# Design review: a nanobody against KhpA

The starting design is a 126-residue nanobody (VHH) that sits against a largely helical face of the RNA-binding protein KhpA. All structures and binding effects described here are computed, and none is an experimental finding.

Target sequence: MTETNLETLIRTLVTPLVKHPDAVRITESETDRYHRYVLDVHPADVGRVIGRQGHVASALRTVVEGMRSKRPNSKKVRLVINDHRH

Starting nanobody: QVQLVESGGGLVQAGGSLRLSCAASGRTSSIYLTGWYRQAPGKQRELVAAIASDGSTSYGDFVKGRFTISRGNAKNTVYLQMNSLSVEDTAVYYCAALDLRALLRGGPVEGGFQYWGQGTQVTVSS

This is the structural model for those sequences.
């Protein structure tokens, strides 16, 4: 059985939270230490993804960052929620 | 309000297998993610496996292919098949559920956002 792509998992978790699912973007990048997933949502949805006192963001990170690729030498996963608000 | 009941824990020899079950009841239509967590004495609770409503699965690093999370056909039941168990797997295993609709309606719920079962003990003897 093929493991689910983490981008797909993140999209599955975020889509019900937002009013603008078509604006959800997930950018994958890799640093020396981390496999990084950057989540961008419509500016009006940022508050929904963060949640009061950051509780939604915390739940998302707990689930996503607890997972790893089965590849040899896999790096730790980081979920970055892009907060464009001032 | 969702109730989660775990079963299937017990004593098993190292190298053996166990299958844990988590039965959900109550207002289960808003459950989006069900997971298994474990906590050994003196340690923090850690994610073992999770399954989303679309069937997507994920596993903690320490699982290394030994465990499989799955969902029962037409039931609100989630399973954790645990193979190649070792003493380090000894812990209380908890079923937990994430209710995304509660988040959408009013944001975070203070004092416990996720629903949790009472836990089932898994003890692996050498």
């Amino acid at each position: 059985m093929t493991e689910t792509n983490l981008e797909t998992l993140i999209r599955t978790l975020v889509t019900p939270l937002v009013k603008h699912p078509d604006a959800v973007r997930i950018t994958e990048s890799e640093t020396d230490r981390y496999h990084r997933y950057v989540l961008d949502v419509h500016p009006a949805d940022v508050g929904r993804v963060i949640g009061r006192q950051g509780h939604v963001a915390s739940a998302l990170r707990t689930v996503v960052e607890g997972m790893r690729s089965k590849r040899p030498n896999s790096k730790k996963v980081r979920l970055v929620i892009n907060d464009h608000r001032h | 309000q969702v109730q989660l009941v775990e079963s299937g824990g017990g004593l098993v020899q190292a190298g053996g297998s166990l299958r844990l079950s988590c039965a959900a009841s109550g207002r289960t239509s808003s459950i989006y993610l069900t997971g298994w967590y474990r906590q050994a004495p003196g340690k923090q609770r850690e994610l073992v496996a999770a399954i989303a409503s679309d069937g997507s699965t994920s596993y903690g690093d320490f699982v290394k292919g030994r465990f499989t999370i799955s969902r029962g056909n037409a039931k609100n039941t989630v399973y954790l098949q645990m193979n190649s168990l070792s003493v380090e797997d000894t812990a209380v295993y908890y079923c937990a559920a994430l209710d995304l609709r509660a988040l959408l309606r009013g944001g975070p719920v203070e004092g416990g956002f996720q629903y949790w079962g009472q836990g089932t003990q898994v003890t692996v003897s050498s």

Numbering runs sequentially along each chain, without an antibody scheme. In CDR1, binder Y32 rests on target T12 and L13, and binder L33 on target L13 and V63. In CDR2, D54 hydrogen-bonds to target T12 and S58 lies against target M67. The CDR3 leucines L100, L103 and L104 meet target P16, V56 and L17, respectively. From the framework, L47 contacts target G66 and D61 forms a salt bridge with target R68.

Each trial applies several swaps to the incumbent, the best binder so far, and is compared with it.

## The CDR loops on the helical face

Trial 1 makes Y32K/A50G/S56G/S58T. Binder Y32 lies on target T12 and L13, and binder S58 on target M67, while A50 and S56 graze target M67 and L9, respectively. The variant underperforms in silico. Its placement is uncertain, so its contacts are unknown. A charge near target L13 or extra flexibility from two glycines could be responsible.

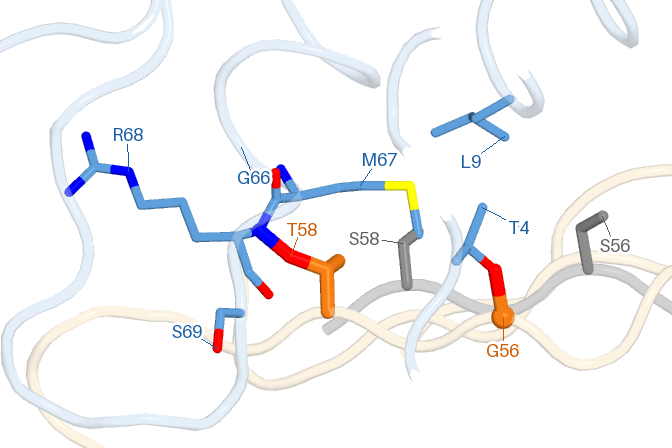
Binder S58T and S56G near target L9 and M67, with old side chains gray, new ones orange and target residues blue. Only one of the repeated predictions is pictured each time, with dashes for its possible hydrogen bonds; the text follows the consensus of the predictions, so the two can differ.

Trial 2, D54L/L103Y, replaces the hydrogen-bond partner of target T12 and the leucine against target V56. The pair is predicted to impair binding, and no reliable pose emerges. Leucine's side chain cannot hydrogen-bond, and tyrosine may be too bulky beside target V56.

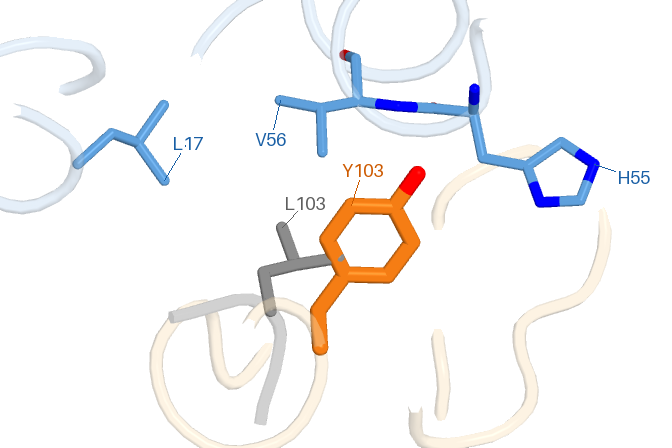
Binder L103Y near target L17, H55 and V56, with the variant overlaid on the earlier pose.

In trial 3, Y32F/L100F alters the residues lying on target T12 and L13 and on target P16. It comes out behind in the prediction, with its binding mode unresolved. Both sites keep substantial nonpolar side chains, so the cost may lie in the missing tyrosine hydroxyl or in fitting a ring where leucine sits.

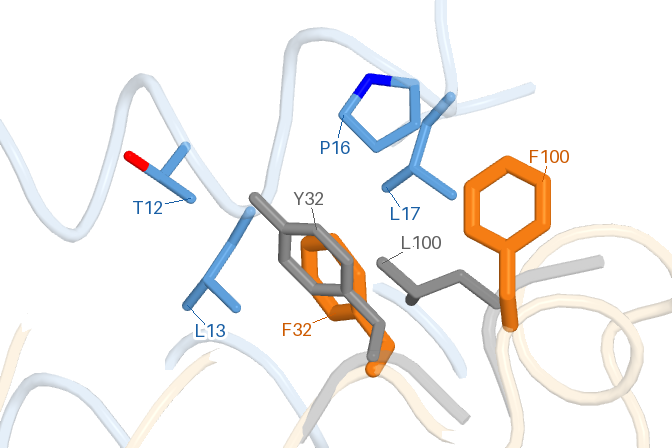
Binder Y32F and L100F beside target T12, L13, P16 and L17.

Trial 4 combines Y32S/A50S/A52D/D54E. Binder Y32 covers target T12 and L13, binder D54 bonds to target T12, and the two alanines lightly touch target M67 and T12. The prediction is essentially unchanged, and the starting design stays. No dependable contacts explain the tie, though it suggests that the ring at binder position 32 is not essential at this stage.

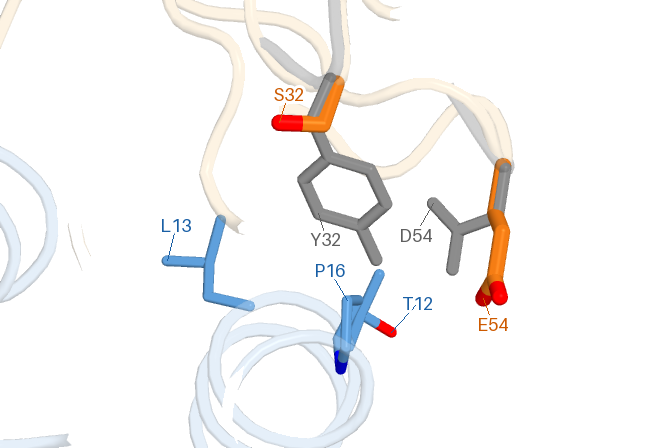
Binder Y32S and D54E near target T12, L13 and P16, with the variant overlaid on the earlier pose.

Trial 5 tests Y32V/L33F/T57S. The two CDR1 residues together cover target T12, L13 and V63, while binder T57 brushes target T4. This variant is inferior by the score and cannot be placed with confidence. Shrinking one side chain while enlarging its neighbour may spoil the fit around target L13.

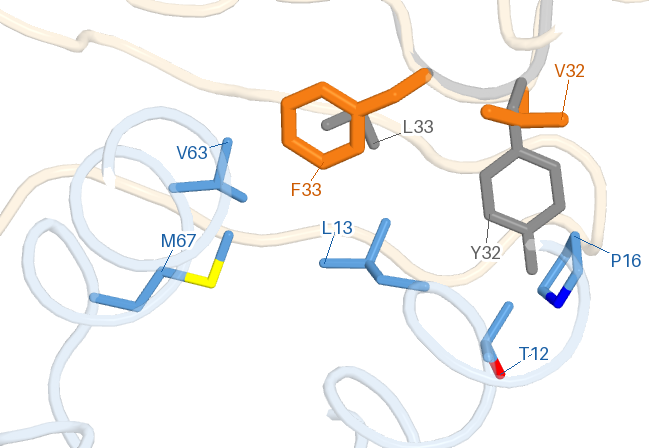
Binder L33F and Y32V near target T12, L13 and V63, with the variant overlaid on the earlier pose.

Trial 6 introduces S56A/S58E/Y59N/L103V. Binder S58 and L103 rest on target M67 and V56. Binder S56 skims target L9, and binder Y59 skims target E3 and G66 through R68. Predicted binding is impaired, and the pose is uncertain. Glutamate may be a poor neighbour for methionine, and valine may fall short of the surface that leucine reaches.

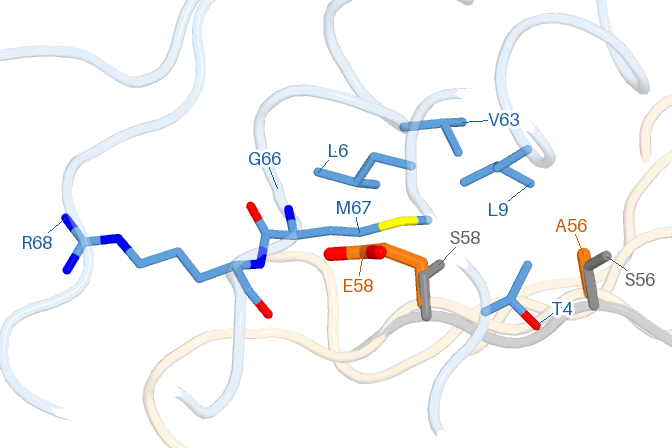
Binder S58E and S56A near target T4, L9 and M67, with the variant overlaid on the earlier pose.

Trial 7 makes Y32I/S56R/S58N/R105L. The tyrosine contacts target T12 and L13, the serines touch target L9 faintly and M67 more closely, and binder R105 has no regular partner. The set underperforms in silico, without a trustworthy pose. Larger polar groups in CDR2 could be costly to bury beside target L9 and M67.

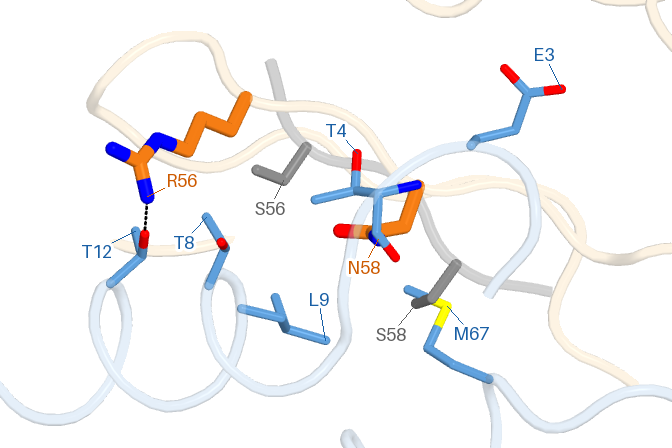
Binder S58N and S56R near target T8, L9, T12 and M67.

In trial 8, Y32L/S58A/L104R changes the residues against target T12 and L13, M67, and L17, respectively. It draws level in the prediction and is not kept. Binder L32 now rests on target P16, binder A58 has no consistent contact, and binder R104 only grazes target P16 and L17. The new proline contact may offset looser packing elsewhere.

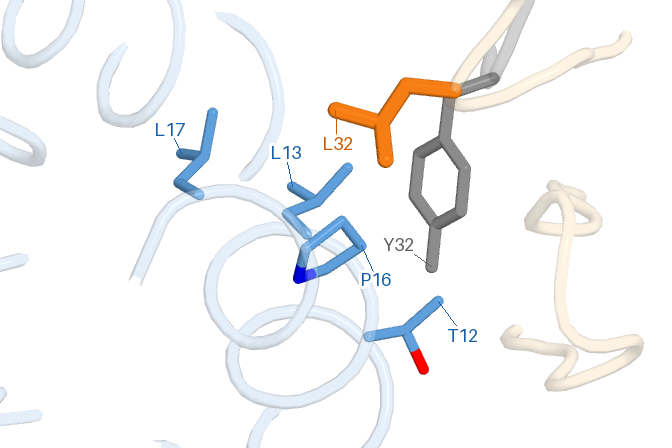
Binder Y32L beside target T12, L13, P16 and L17.

Trial 9 applies Y32I/S53R/S56T. Binder Y32 sits on target T12 and L13, binder S53 has no stable partner, and binder S56 just reaches target L9. The computed result is about the same, leaving the incumbent in place. The new contacts are all light: isoleucine with target L13, arginine with target P16, and threonine with target T8 and T12. Together they may only replace what the tyrosine provides.

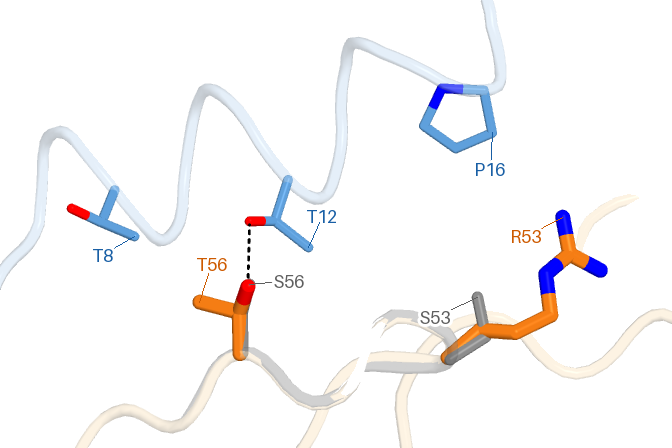
Binder S56T and S53R near target T8, T12 and P16, with the old binder overlaid on the new pose.

Trial 10, T57F/L100M, changes a residue that brushes target T4 and another that lies on target P16. It comes out behind in the prediction, and its contacts cannot be established. Phenylalanine may crowd the target's N-terminal segment, or flexible methionine may cover the proline less well than leucine.

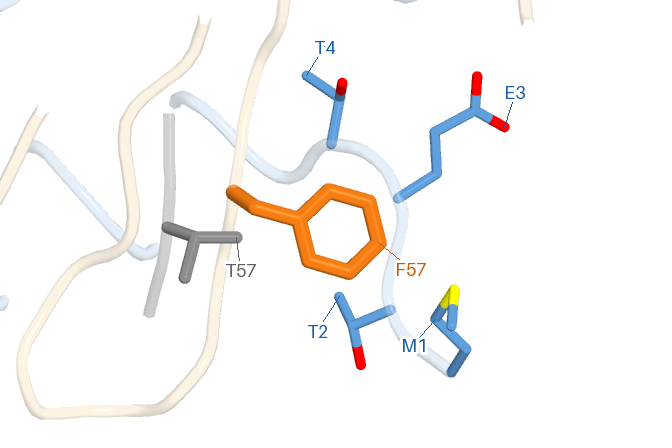
Binder T57F beside target M1, T2, E3 and T4.

Trial 11 tests Y32I/D54H/P108Q. The first two positions supply packing on target T12 and L13 and the hydrogen bond to target T12, while binder P108 has no persistent contact. The variant is inferior by the score, with no clear placement. Y32I also appears in the tie of trial 9, so suspicion leans toward the bulky histidine or the loss of proline's restraint on CDR3.

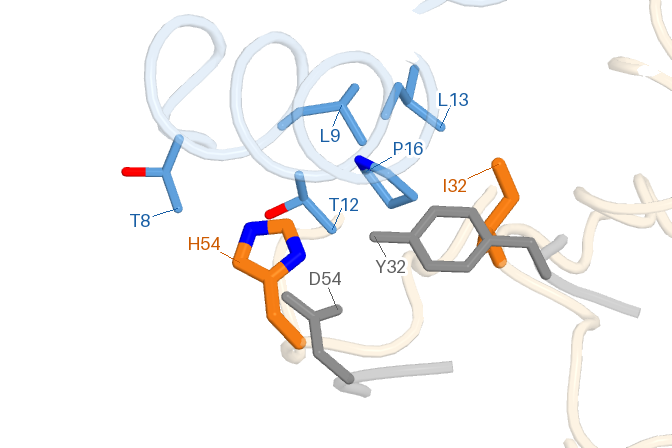
Binder Y32I and D54H near target T12, L13 and P16.

Trial 12 makes S56G/L103T/L104R, replacing a faint contact with target L9 and the leucines on target V56 and L17. These swaps are predicted to impair binding. The pose is unresolved, but removing two adjacent leucines plausibly leaves that nonpolar patch poorly covered.

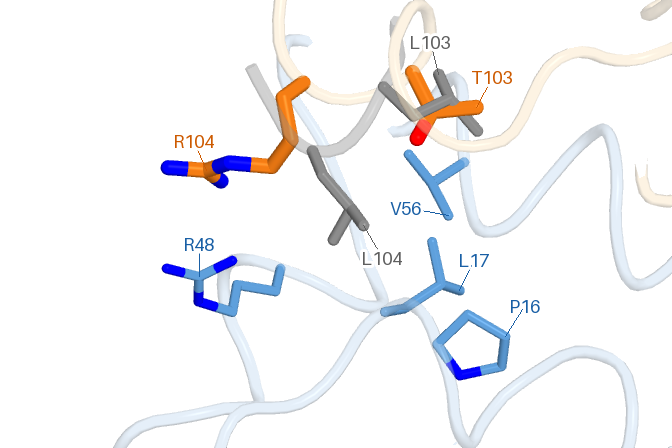
Binder L103T and L104R near target P16, L17 and V56, with the variant overlaid on the earlier pose.

## CDR2 between the target's N-terminus and M67

Trial 13 pairs S56V/S58A. The first serine hardly reaches target L9, and the second lies against target M67. The variant outperforms the starting design by a wide margin in silico and becomes the incumbent.

The pose shifts, with binder V56 settling on target T8 and binder A58 on target M67. Binder Y59 gains a backbone hydrogen bond with target T4. Binder D61 gains a backbone-to-backbone bond with target M67 and a bond to the backbone of target S69. Small nonpolar groups are easier to bury than hydroxyls, which may let this edge seat closely enough for those bonds to form. S58A also occurs in the tie of trial 8, so valine or the pairing may matter, but neither swap is tested alone.

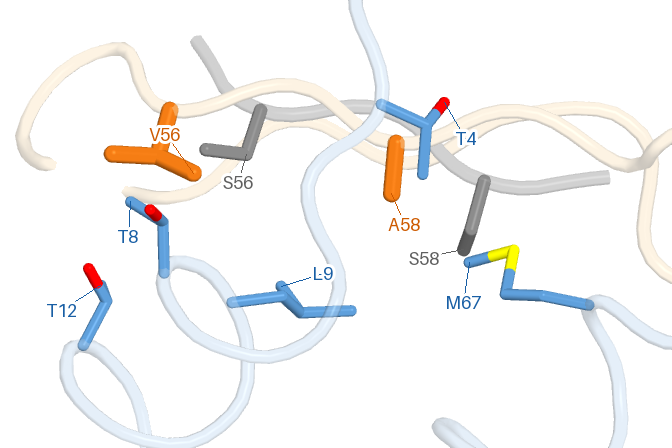
Binder S58A and S56V among target T4, T8, L9, T12 and M67.

Trial 14 applies Y59D/G106S. Binder Y59 makes the backbone bond with target T4, and binder G106 grazes target H55. The variant comes out far behind in the prediction and has no reliable pose. Losing the tyrosine could unsettle the backbone that makes this bond, although replacing glycine could also distort CDR3.

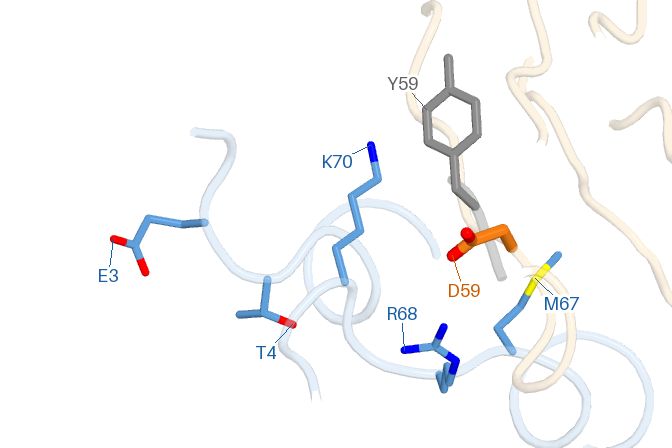
Binder Y59D near target E3, T4, M67 and R68.

Trial 15, T57N/A58L/Y59N, alters a light contact with target T4, the packing on target M67 and the residue backbone-bonded to target T4. It underperforms in silico. Binder L58 reaches target L9 and M67, but neither asparagine holds a contact, and binder D61 loses its bonds to the backbone of target M67 and S69. Leucine may wedge this edge open, or the tyrosine may be needed to support it.

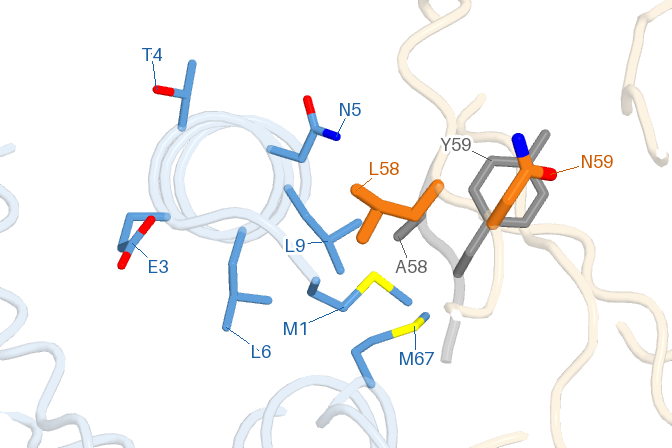
Binder A58L and Y59N near target T4, L9 and M67.

## CDR3 and CDR2 across the site

Trial 16 makes D54N/G107V/V109T. Binder D54 hydrogen-bonds to target T12, while neither CDR3 residue has a steady partner. The set is predicted to improve binding greatly, and all three swaps join S56V/S58A in the incumbent.

Binder N54 only brushes target T12, binder V107 remains without a contact, and binder T109 now lies against target A59. In the framework, E46 gains a salt bridge with target R71, while D61 loses a hydrogen bond to target S69. The aspartate's bond thus appears dispensable here. The gain may come from removing a charge at the interface or from reshaping CDR3.

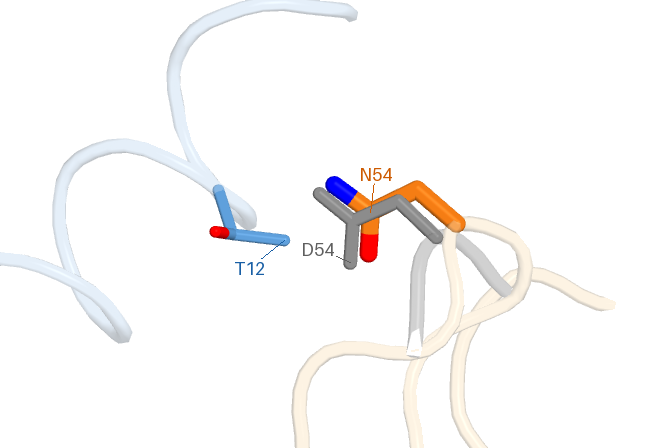
Binder D54N beside target T12.

Trial 17 introduces A102L/L104R/R105L/Q114H. Of the old residues, only binder L104 has a regular contact, on target L17. The variant comes out ahead in the prediction, and all four swaps are carried forward.

Binder R104 hydrogen-bonds to the backbone of target P16, and binder L103 takes up packing on target L17. Binder L105 skims target R52, while binder L102 and H114 make no lasting contact. Arginine may help by reaching a backbone carbonyl while its neighbour covers the nonpolar patch. Any benefit seems to depend on context, since L104R is also part of a tie in trial 8 and a loss in trial 12.

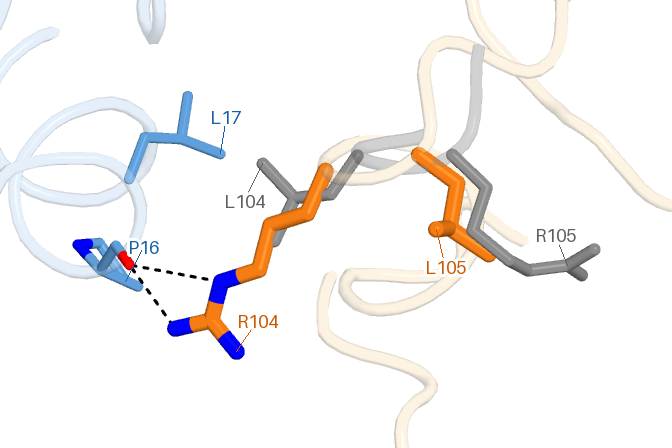
Binder L104R and R105L with target P16 and L17.

Trial 18 tests A58V/V107L/G111H. Binder A58 now nestles among target T4, L9 and M67, and the other two residues lightly touch target H55 and T62. The variant is far inferior by the score and is not kept. The light CDR3 contacts persist, but binder V58 retains only target L9 and M67. Binder L47 loses its packing on target V63, and binder D61 its backbone bond with target M67. The resemblance to trial 15 suggests that extra bulk at binder position 58 pushes the framework away.

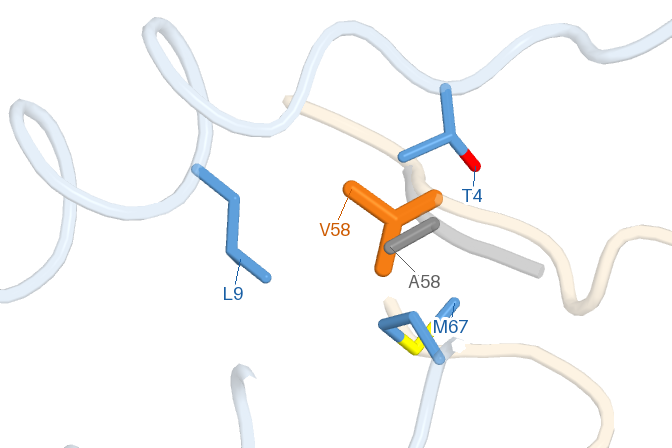
Binder A58V among target T4, L9 and M67.

## The whole interface

The best design is the incumbent from trial 17, carrying D54N/S56V/S58A/A102L/L104R/R105L/G107V/V109T/Q114H. It far outperforms the start in silico, and its interface is modelled with confidence.

Final nanobody: QVQLVESGGGLVQAGGSLRLSCAASGRTSSIYLTGWYRQAPGKQRELVAAIASNGVTAYGDFVKGRFTISRGNAKNTVYLQMNSLSVEDTAVYYCAALDLRLLRLGVPTEGGFHYWGQGTQVTVSS

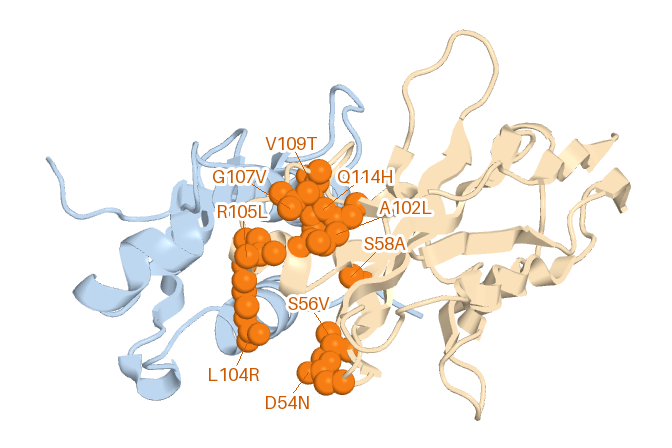
The final complex, with the target pale blue, the binder pale orange and side chains that differ from the start as orange spheres.

The predictions favor broad nonpolar coverage of KhpA's helices, bordered by hydrogen bonds to its backbone. Because swaps always come in groups, preferences at single positions remain inferences.

In CDR1, binder Y32 covers target L13 and P16 and bonds to the backbone of that leucine, while binder L33 spans target L13 and V63. In CDR3, leucines are favored at 100 and 103, where they cover target P16, L17 and V56. Binder P108, T109 and F113 extend the packing to target H55, A59 and V63. With binder L103 in place, a long hydrogen-bond donor such as R104 suits the backbone of target P16.

In CDR2, the predictions favor a compact nonpolar valine at 56, against target T8 and T12, and a small alanine at 58, with neutral asparagine accepted at 54 and tyrosine kept at 59. This arrangement appears to let framework L47 rest on target V63, G66 and M67, and framework D61 bond to target M67 and S69.

They disfavor anything larger than alanine or serine at binder position 58, and every set that replaces binder L33, T57, Y59, L100 or L103 falls behind. Added bulk near target M67 deserves particular caution, because it can keep or extend local packing while the neighbouring backbone bonds are lost.